Antibody substitutions against ribosomal protein L17

The target is 50S ribosomal protein L17 from the Parcubacteria group.

Target sequence: MPYNAQTSKLKRARNQRRALLKSLAANMILHKKICTTETKAKSVRPFVERLISVAKKDSVASRRYAARFLPKNVVTALHTVAAGYHERKGGYTRIVKTISRRRDNTRMAFIEFI

Starting antibody Fv, numbered sequentially along each chain: VH: QVQLQESGPGLVKPSETLSLTCTVSGFSASDYSLHWVRQAPGKGLEWLGVILPSGFTDYNTPFTSRLTISVDTSKNQFSLKLSSVTAADTAVYYCARNYDNYFLHWGQGTLVTVSS VL: EIVLTQSPDFQSVTPKEKVTITCRASQSVVNWLHWYQQKPDQSPKLLIKHATTLQSGIPSRFSGSGSGTDFTLTINSLEAEDAATYYCQQHFNRPLTFGQGTKLEIK

The two are predicted to dock like this:
């Protein structure tokens, strides 16, 4: 029988990473500011920035795109946030490093909308 | 340079439609979301609704059946229509431009009185 | 709907005194809370954006603090021209809502 354990492990890891990014983005959009590891903040920023860029011109297409990644209530919140950024061309978020660390000494940061 | 100016009739009879225009300058009506806010005499501010550059509208719950917000980009104008008015709709009506999700620029406001 | 409750509704204040106005939200608005000043027969004027950021052209005696559900507008040394009604406003979610207002008068 072909061994597929490595393929299943890689698929599971990829799915977990995608779910993490979706969850971080949803929390960011709902709460407008989150505290997470610096690595996670840097990973989620380009995803959130793209979501905002698409949502700035609210349409059936923009909502359908966002719905691929976000629950319905978060799609609504995304379009609320994005409505204010029409003139901005990127730069909707910032990462602010904090002196706080987890117990394992991992660097923490805030990611927030401008 | 950014300016908003509300205009329309100051007196509207009960059960009729209140109709207002917000004329804007210093920016294109096609580029920004525009909000309507009202204030009954001696009372606080009440958000009525918004129109986005896409034409999408969202209205405060009490007004969903009576309120229409629209835009005419060729005239750089936004419009508000509120049907079936009563004395409770007597207020100063403001338009305000959304930028970075706060209201820096407001119109001067126009008083609409609903009376027989 | 996010309800904003201001306190006090009314305050009569002596010039040069420190004035504190509070705004409580029924659920977190993070820092999407703005403060406006309104004088009679005028449009609202933005004072503080995003809870703490002083708008350009507003005197430094005005400051804002708080995040989440509890917010404060402070006038450090009240001037006669500060007699007005003050509103907090949330832009966290639609419907957008305002506090009921705080009227300040000068003694």
């Amino acid at each position: 029988m072909p061994y597929n354990a490595q393929t299943s492990k890689l698929k599971r890891a990829r799915n977990q990473r995608r779910a993490l990014l979706k969850s971080l983005a949803a929390n960011m959009i709902l709460h407008k500011k989150i505290c997470t590891t610096e690595t996670k903040a840097k990973s989620v920023r380009p995803f959130v920035e793209r979501l905002i860029s698409v949502a700035k011109k609210d349409s059936v297409a923009s909502r359908r795109y966002a719905a691929r990644f976000l629950p319905k209530n978060v799609v609504t919140a995304l379009h609320t946030v994005a409505a204010g950024y029409h003139e901005r061309k990127g730069g909707y978020t910032r990462i602010v490093k904090t002196i706080s660390r987890r117990r394992d000494n991992t660097r923490m940061a805030f990611i927030e909308f401008i | 340079q950014v300016q908003l100016q509300e205009s329309g009739p100051g007196l509207v009879k009960p059960s009729e439609t209140l109709s207002l225009t917000c004329t804007v300058s210093g920016f294109s009506a096609s580029d920004y979301s525009l909000h309507w806010v009202r204030q009954a005499p001696g009372k606080g501010l009440e958000w009525l609704g918004v129109i986005l550059p896409s034409g999408f509208t969202d209205y405060n719950t009490p007004f969903t059946s009576r309120l229409t917000i629209s835009v005419d980009t060729s005239k750089n104008q936004f419009s508000l229509k509120l049907s079936s008015v009563t004395a409770a709709d007597t207020a100063v009506y403001y338009c305000a431009r959304n930028y970075d999700n706060y209201f820096l620029h407001w119109g001067q406001g126009t008083l609409v009185t609903v009376s027989s | 709907e996010i309800v904003l409750t201001q306190s006090p509704d009314f305050q009569s204040v002596t010039p040069k005194e420190k004035v504190t106005i509070t705004c409580r939200a029924s659920q977190s608005v993070v820092n999407w809370l703005h403060w406006y000043q309104q004088k009679p027969d005028q449009s609202p004027k933005l004072l503080i954006k995003h809870a703490t950021t002083l708008q350009s052209g507003i005197p430094s005696r005005f400051s804002g603090s708080g995040s989440g559900t509890d917010f404060t507008l402070t006038i450090n040394s009240l001037e006669a021209e500060d007699a007005a009604t003050y509103y907090c406003q949330q832009h966290f979610n639609r419907p957008l809502t305002f506090g009921q207002g705080t009227k300040l008068e000068i003694k």

All structures here are model-generated, and the effects on binding are predicted from them, not measured.

1. Q: Heavy-chain D31 rests against target H86 and hydrogen-bonds to it through its own backbone, while heavy-chain S54 bonds to the backbone of target D58. What do D31T and S54R do together?

A: The pair ranks worse than the parent, meaning the best design so far, and is dropped. No reliable binding mode emerges. Arginine may be too long for the serine's place, but either substitution could be responsible.

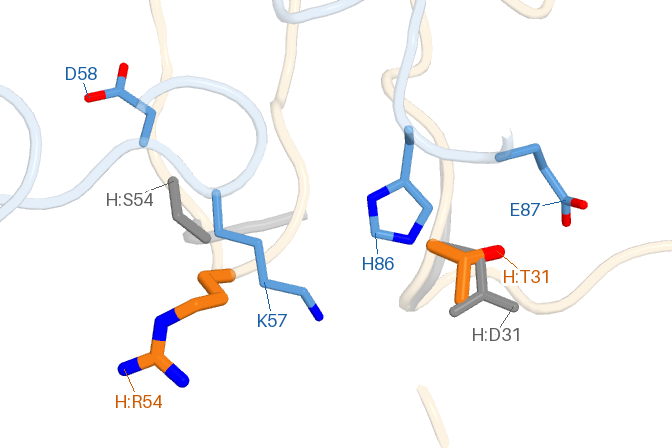
Heavy-chain S54R and D31T laid onto the parent's pose, with old side chains gray, new ones orange and target K57, D58, H86 and E87 blue. Here and below, any dashes link polar atoms that lie close in one sampled model; some don't hold up in repeat predictions, and the text doesn't count them.

2. Q: Heavy-chain Y99 lies against target E87, and light-chain W32 covers target K32, V81 and F113. How do heavy-chain Y99T and light-chain W32D fare?

A: They are strongly disfavored by the calculation, which cannot place the antibody with confidence. Aspartate probably suits the nonpolar V81 and F113 poorly, though losing the tyrosine may also matter.

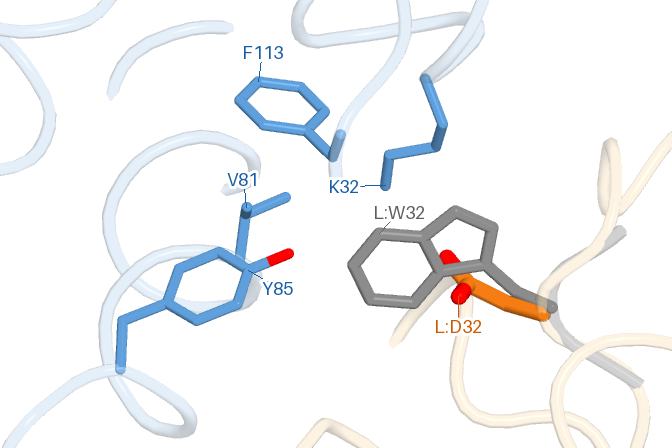
Light-chain W32D laid onto the parent's pose, with target K32, V81, Y85 and F113.

3. Q: Light-chain V30 touches target K33. What follows from V30L?

A: The variant scores far below the parent, and its pose is uncertain. Leucine is similarly nonpolar but longer and differently branched, so this spot may be sensitive to shape.

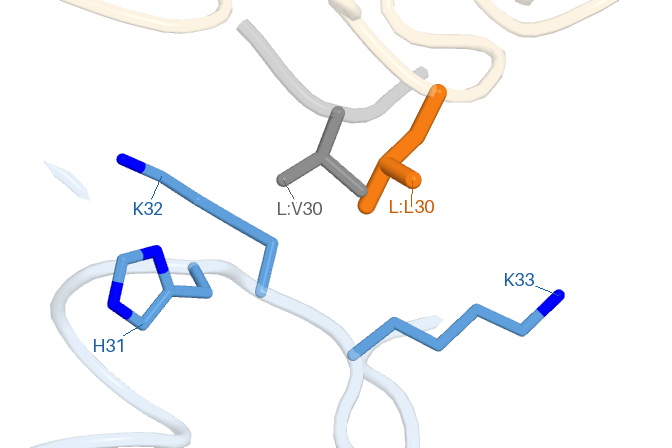
Light-chain V30L beside target H31, K32 and K33.

4. Q: Heavy-chain L52 contacts target D58, and heavy-chain Y99 contacts target E87. What is the effect of L52F with Y99Q?

A: The predicted effect is positive, and this design becomes the parent. F52 keeps the D58 contact and reaches T80 and A83 on a target helix, while Q99 hydrogen-bonds to E87. Light-chain R94 loses its packing against T80. The ring plausibly covers the small helix side chains better than leucine, but this step cannot divide the credit.

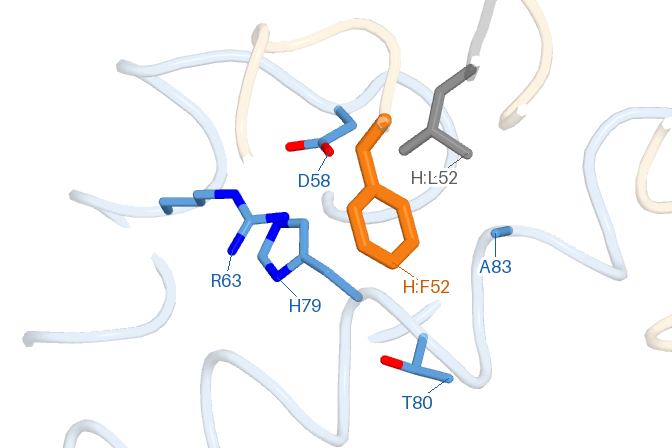
Heavy-chain L52F among target D58, R63, H79, T80 and A83.

5. Q: Heavy-chain F52 now meets target D58, T80 and A83, while heavy-chain N98 only grazes target A83 and G84. What happens with F52Y and N98T?

A: They are predicted to impair binding severely, and no dependable complex results. The added hydroxyl might be buried without a partner, or threonine might reshape the CDR-H3 loop.

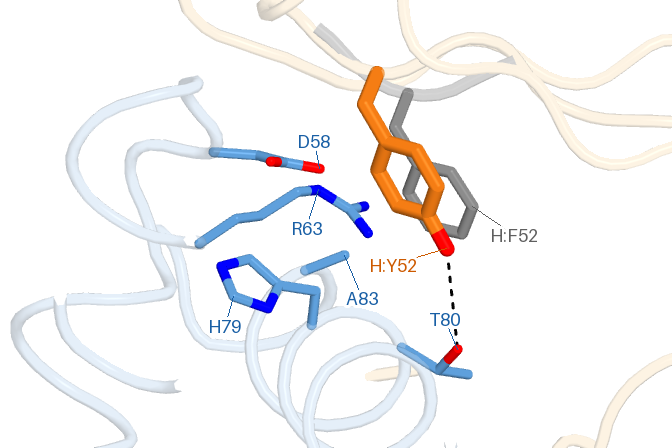
Heavy-chain F52Y with target D58, T80 and A83.

6. Q: Light-chain F92 sits against target H31 and K32, and its backbone hydrogen-bonds to K32. How does F92N compare?

A: It ranks far worse, with no trustworthy pose. Asparagine could in principle keep the backbone bond, so the missing ring surface is the likelier cause.

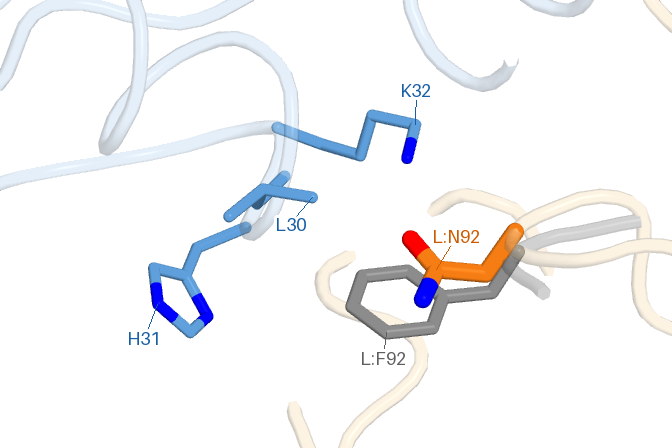
Light-chain F92N beside target L30, H31 and K32.

7. Q: Heavy-chain D31 and Y32 both touch target H86, and Y32 hydrogen-bonds to target E87. What if they trade places through D31Y and Y32D?

A: The calculation strongly disfavors the swap and leaves the binding mode unresolved. An aspartate at position 32 could repel E87, although the bulk added at 31 may contribute.

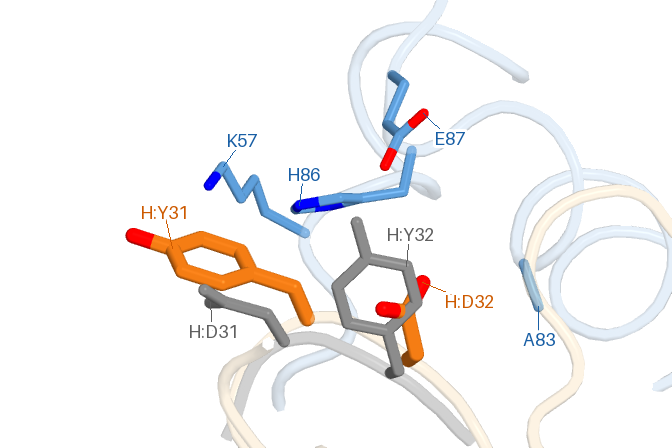
Heavy-chain D31Y and Y32D laid onto the parent's pose, with target K57, A83, H86 and E87.

8. Q: Heavy-chain D100 makes a backbone-to-backbone hydrogen bond with target G84; its starting salt bridge to target R88 is not seen in this parent. What does D100G do?

A: It is predicted to improve binding greatly and is carried forward. The G84 bond remains, and heavy-chain S54 gains a backbone hydrogen bond to target D58. Glycine may let the loop settle against the helix with less strain, while removing a charge that is costly to bury.

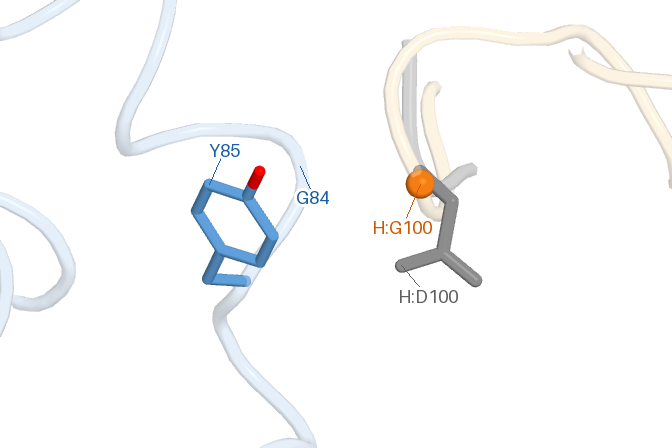
Heavy-chain D100G beside target G84 and Y85.

9. Q: Heavy-chain Y32 lies across target H86 and E87 and bonds to E87, whereas light-chain N31 has no lasting target contact. How do heavy-chain Y32N and light-chain N31A fare?

A: The pair scores below the parent. N32 hydrogen-bonds to H86 but gives up E87, and A31 stays out of steady contact. Heavy-chain D31 loses its bond to H86, and heavy-chain F52 leaves target A83. The smaller residue at 32 is the likelier cause, though it is not tested alone.

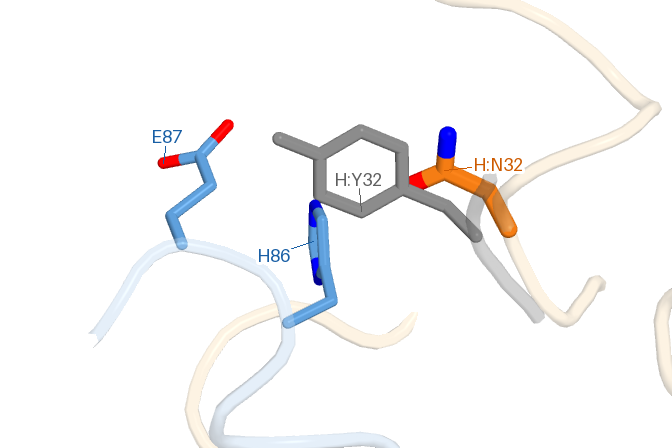
Heavy-chain Y32N with target H86 and E87.

10. Q: Heavy-chain F52 rests on target T80 and A83, and light-chain N93 has no consistent target partner. What comes of heavy-chain F52W with light-chain N93E?

A: The predicted effect is negative. W52 contacts target D58 instead, and E93 finds no steady partner. Heavy-chain G100 and N101 lose their bonds to target G84, although N101 gains one to the T80 backbone, and heavy-chain Y32 loses its packing against target E87. The larger ring may shift the antibody along the helix, but a role for E93 cannot be excluded.

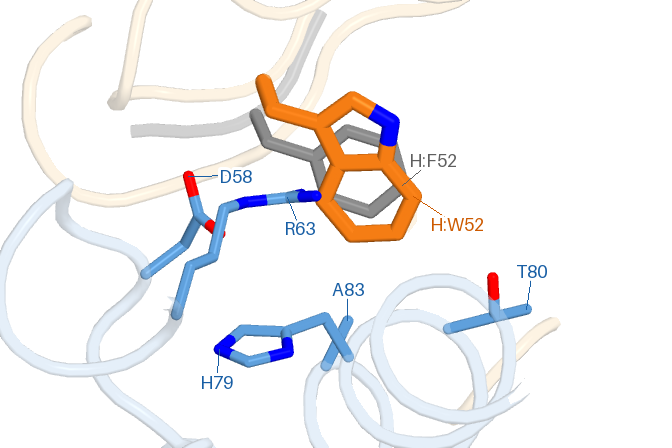
Heavy-chain F52W among target D58, R63, H79, T80 and A83.

11. Q: Heavy-chain D31 touches and bonds to target H86, while heavy-chain P53 just brushes target D58. What do D31S and P53Y bring?

A: They rank far worse. S31 keeps only the backbone bond, and Y53 meets target K57 and bonds to its backbone. Heavy-chain F52 and F56 and light-chain R94 gain contacts with target D58, V60 and T76, respectively. However, heavy-chain S54 and G100 lose their backbone bonds to target D58 and G84, which may outweigh those gains.

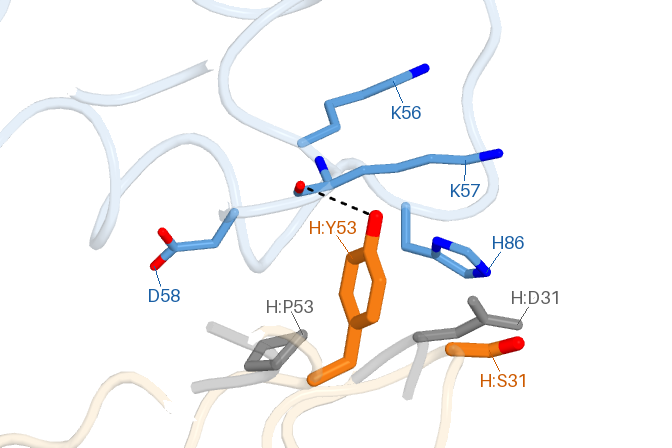
Heavy-chain P53Y and D31S with target K56, K57, D58 and H86.

12. Q: Heavy-chain S54 nestles against target D58 and S59, bonding to D58 through both backbone and side chain. Light-chain W32 covers target K32, V81 and F113. What about heavy-chain S54V with light-chain W32D?

A: This pair scores far below the parent and cannot be reliably placed. Valine lacks serine's hydroxyl, and W32D again removes a broad aromatic surface, so either could be at fault.

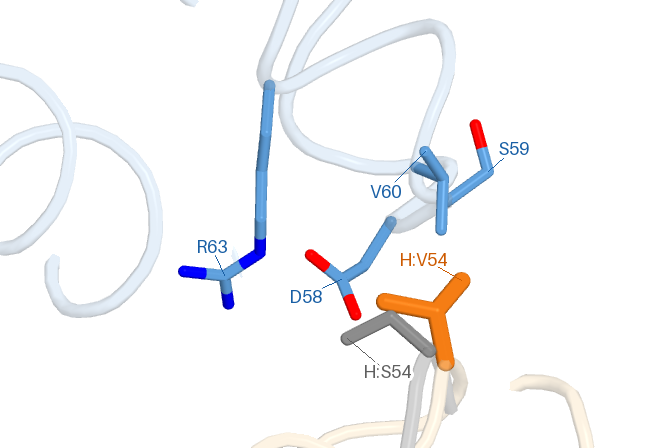
Heavy-chain S54V laid onto the parent's pose, with target D58, S59, V60 and R63.

13. Q: Heavy-chain P53 makes only glancing contact with target D58. What does P53W do alone?

A: It is strongly disfavored by the calculation. W53 lies against target D58 and S59, and light-chain R94 bonds to target T80. Yet heavy-chain D31 and S54 lose their backbone bonds to the target, and heavy-chain F52 leaves target A83. As in step 11, a large ring may disturb a loop shape that proline supports.

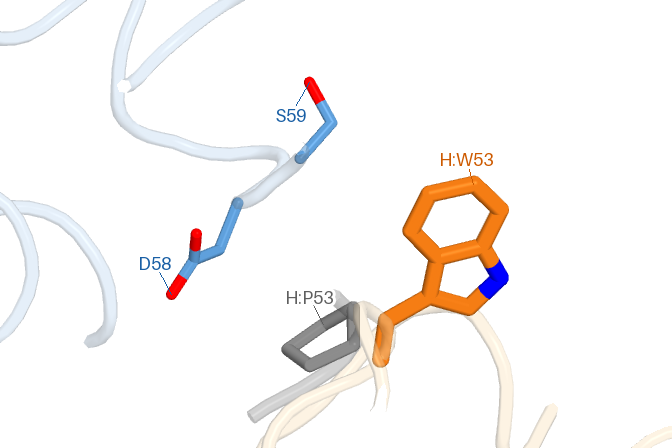
Heavy-chain P53W beside target D58 and S59.

14. Q: Heavy-chain S54 engages target D58 and S59, while light-chain N93 has no steady contact. How do heavy-chain S54R and light-chain N93W compare with the parent?

A: They are predicted to impair binding greatly, and the pose is unsettled. Every variant replacing S54 ranks worse, suggesting that a small hydrogen-bond donor suits D58, though each carries a second substitution.

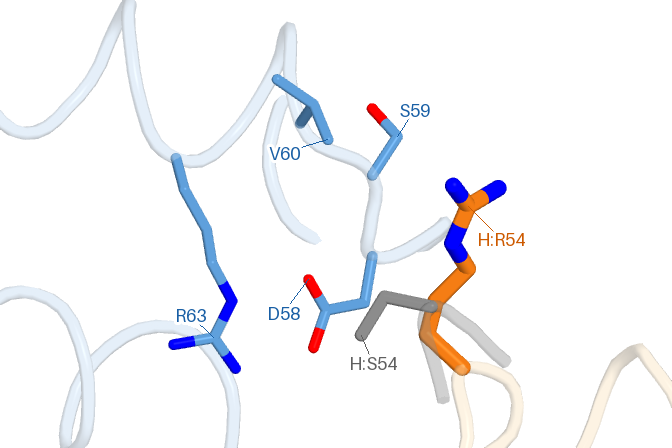
Heavy-chain S54R with target D58, S59, V60 and R63.

15. Q: Heavy-chain Q99 hydrogen-bonds to target E87. What happens when Q99Y restores the starting residue?

A: The ranking is about level, so the parent stays. Tyrosine trades the hydrogen bond for packing against E87, apparently an even exchange. This points to heavy-chain L52F as the useful part of step 4, although the background has since changed.

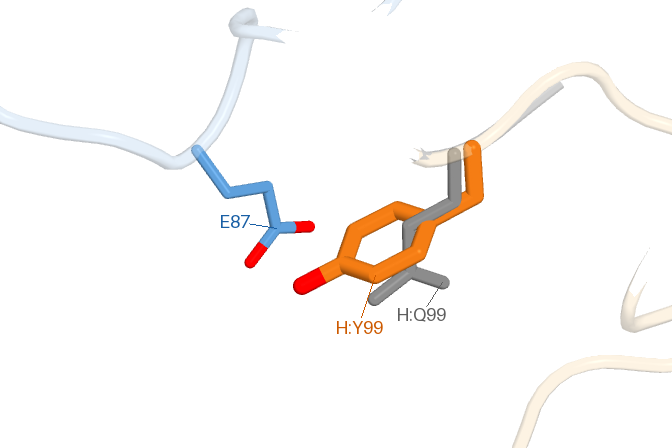
Heavy-chain Q99Y beside target E87.

16. Q: Heavy-chain Q99 bonds to target E87, and light-chain R94 scarcely reaches target T76. What does heavy-chain Q99Y do together with light-chain R94L?

A: The pair is favored by the calculation and becomes the parent. Y99 rests against E87 and L94 against target T80. New hydrogen bonds join heavy-chain S54 to target R63 and light-chain N93 to target K32. Since Q99Y alone is neutral, R94L probably supplies the gain, replacing a loosely engaged charge with a nonpolar side chain suited to threonine's methyl group.

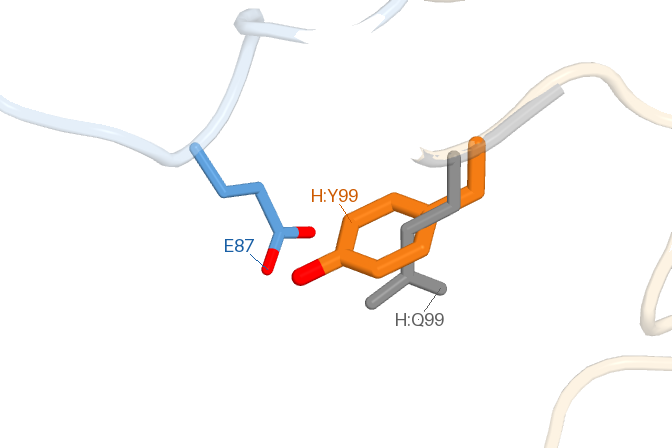
Heavy-chain Q99Y with target E87.

17. Q: Light-chain F92 contacts target H31 and K32, and light-chain L94 touches target T80. What follows from F92Y and L94Q?

A: The predicted effect is roughly neutral, and the parent is kept. Y92 retains the old contacts and adds a hydrogen bond to the H31 backbone, while Q94 still meets T80. Preserved packing may explain the tie, though opposing effects could also cancel.

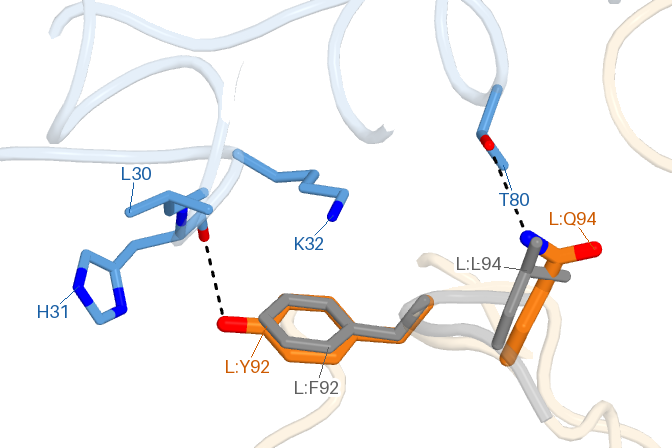
Light-chain F92Y and L94Q with target L30, H31, K32 and T80.

The best design comes from step 16. It carries heavy-chain L52F and D100G and light-chain R94L, ranks far better than the start and has a confidently predicted interface.

Final sequence: VH: QVQLQESGPGLVKPSETLSLTCTVSGFSASDYSLHWVRQAPGKGLEWLGVIFPSGFTDYNTPFTSRLTISVDTSKNQFSLKLSSVTAADTAVYYCARNYGNYFLHWGQGTLVTVSS VL: EIVLTQSPDFQSVTPKEKVTITCRASQSVVNWLHWYQQKPDQSPKLLIKHATTLQSGIPSRFSGSGSGTDFTLTINSLEAEDAATYYCQQHFNLPLTFGQGTKLEIK

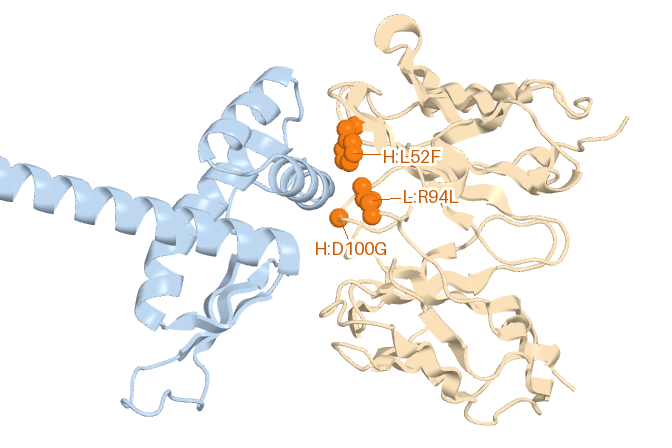
The final complex, with the target pale blue, the antibody pale orange and side chains that differ from the start as orange spheres.

Along the target's T80 to E87 stretch, the predictions favor phenylalanine at heavy-chain 52 and glycine at heavy-chain 100, with G100 and neighboring N101 bonding to the target backbone. Heavy-chain Y32 appears to suit target H86 and E87, while heavy-chain 99 accepts tyrosine or glutamine. At light-chain 94, leucine is preferred to arginine, and glutamine is tolerated alongside F92Y.

Around target D58, they favor keeping compact heavy-chain P53 and S54. Against target H31 to K33, they favor light-chain V30, an aromatic ring at light-chain 92 and probably light-chain W32, which also covers target V81 and F113.

The predictions argue against leucine at light-chain 30, asparagine at light-chain 92 and large rings at heavy-chain 53. Paired substitutions also cast doubt on aspartate at position 32 of either chain, rings bulkier than phenylalanine at heavy-chain 52, and arginine or valine at heavy-chain 54. Extra contacts tend to be disfavored when they come at the cost of existing backbone hydrogen bonds.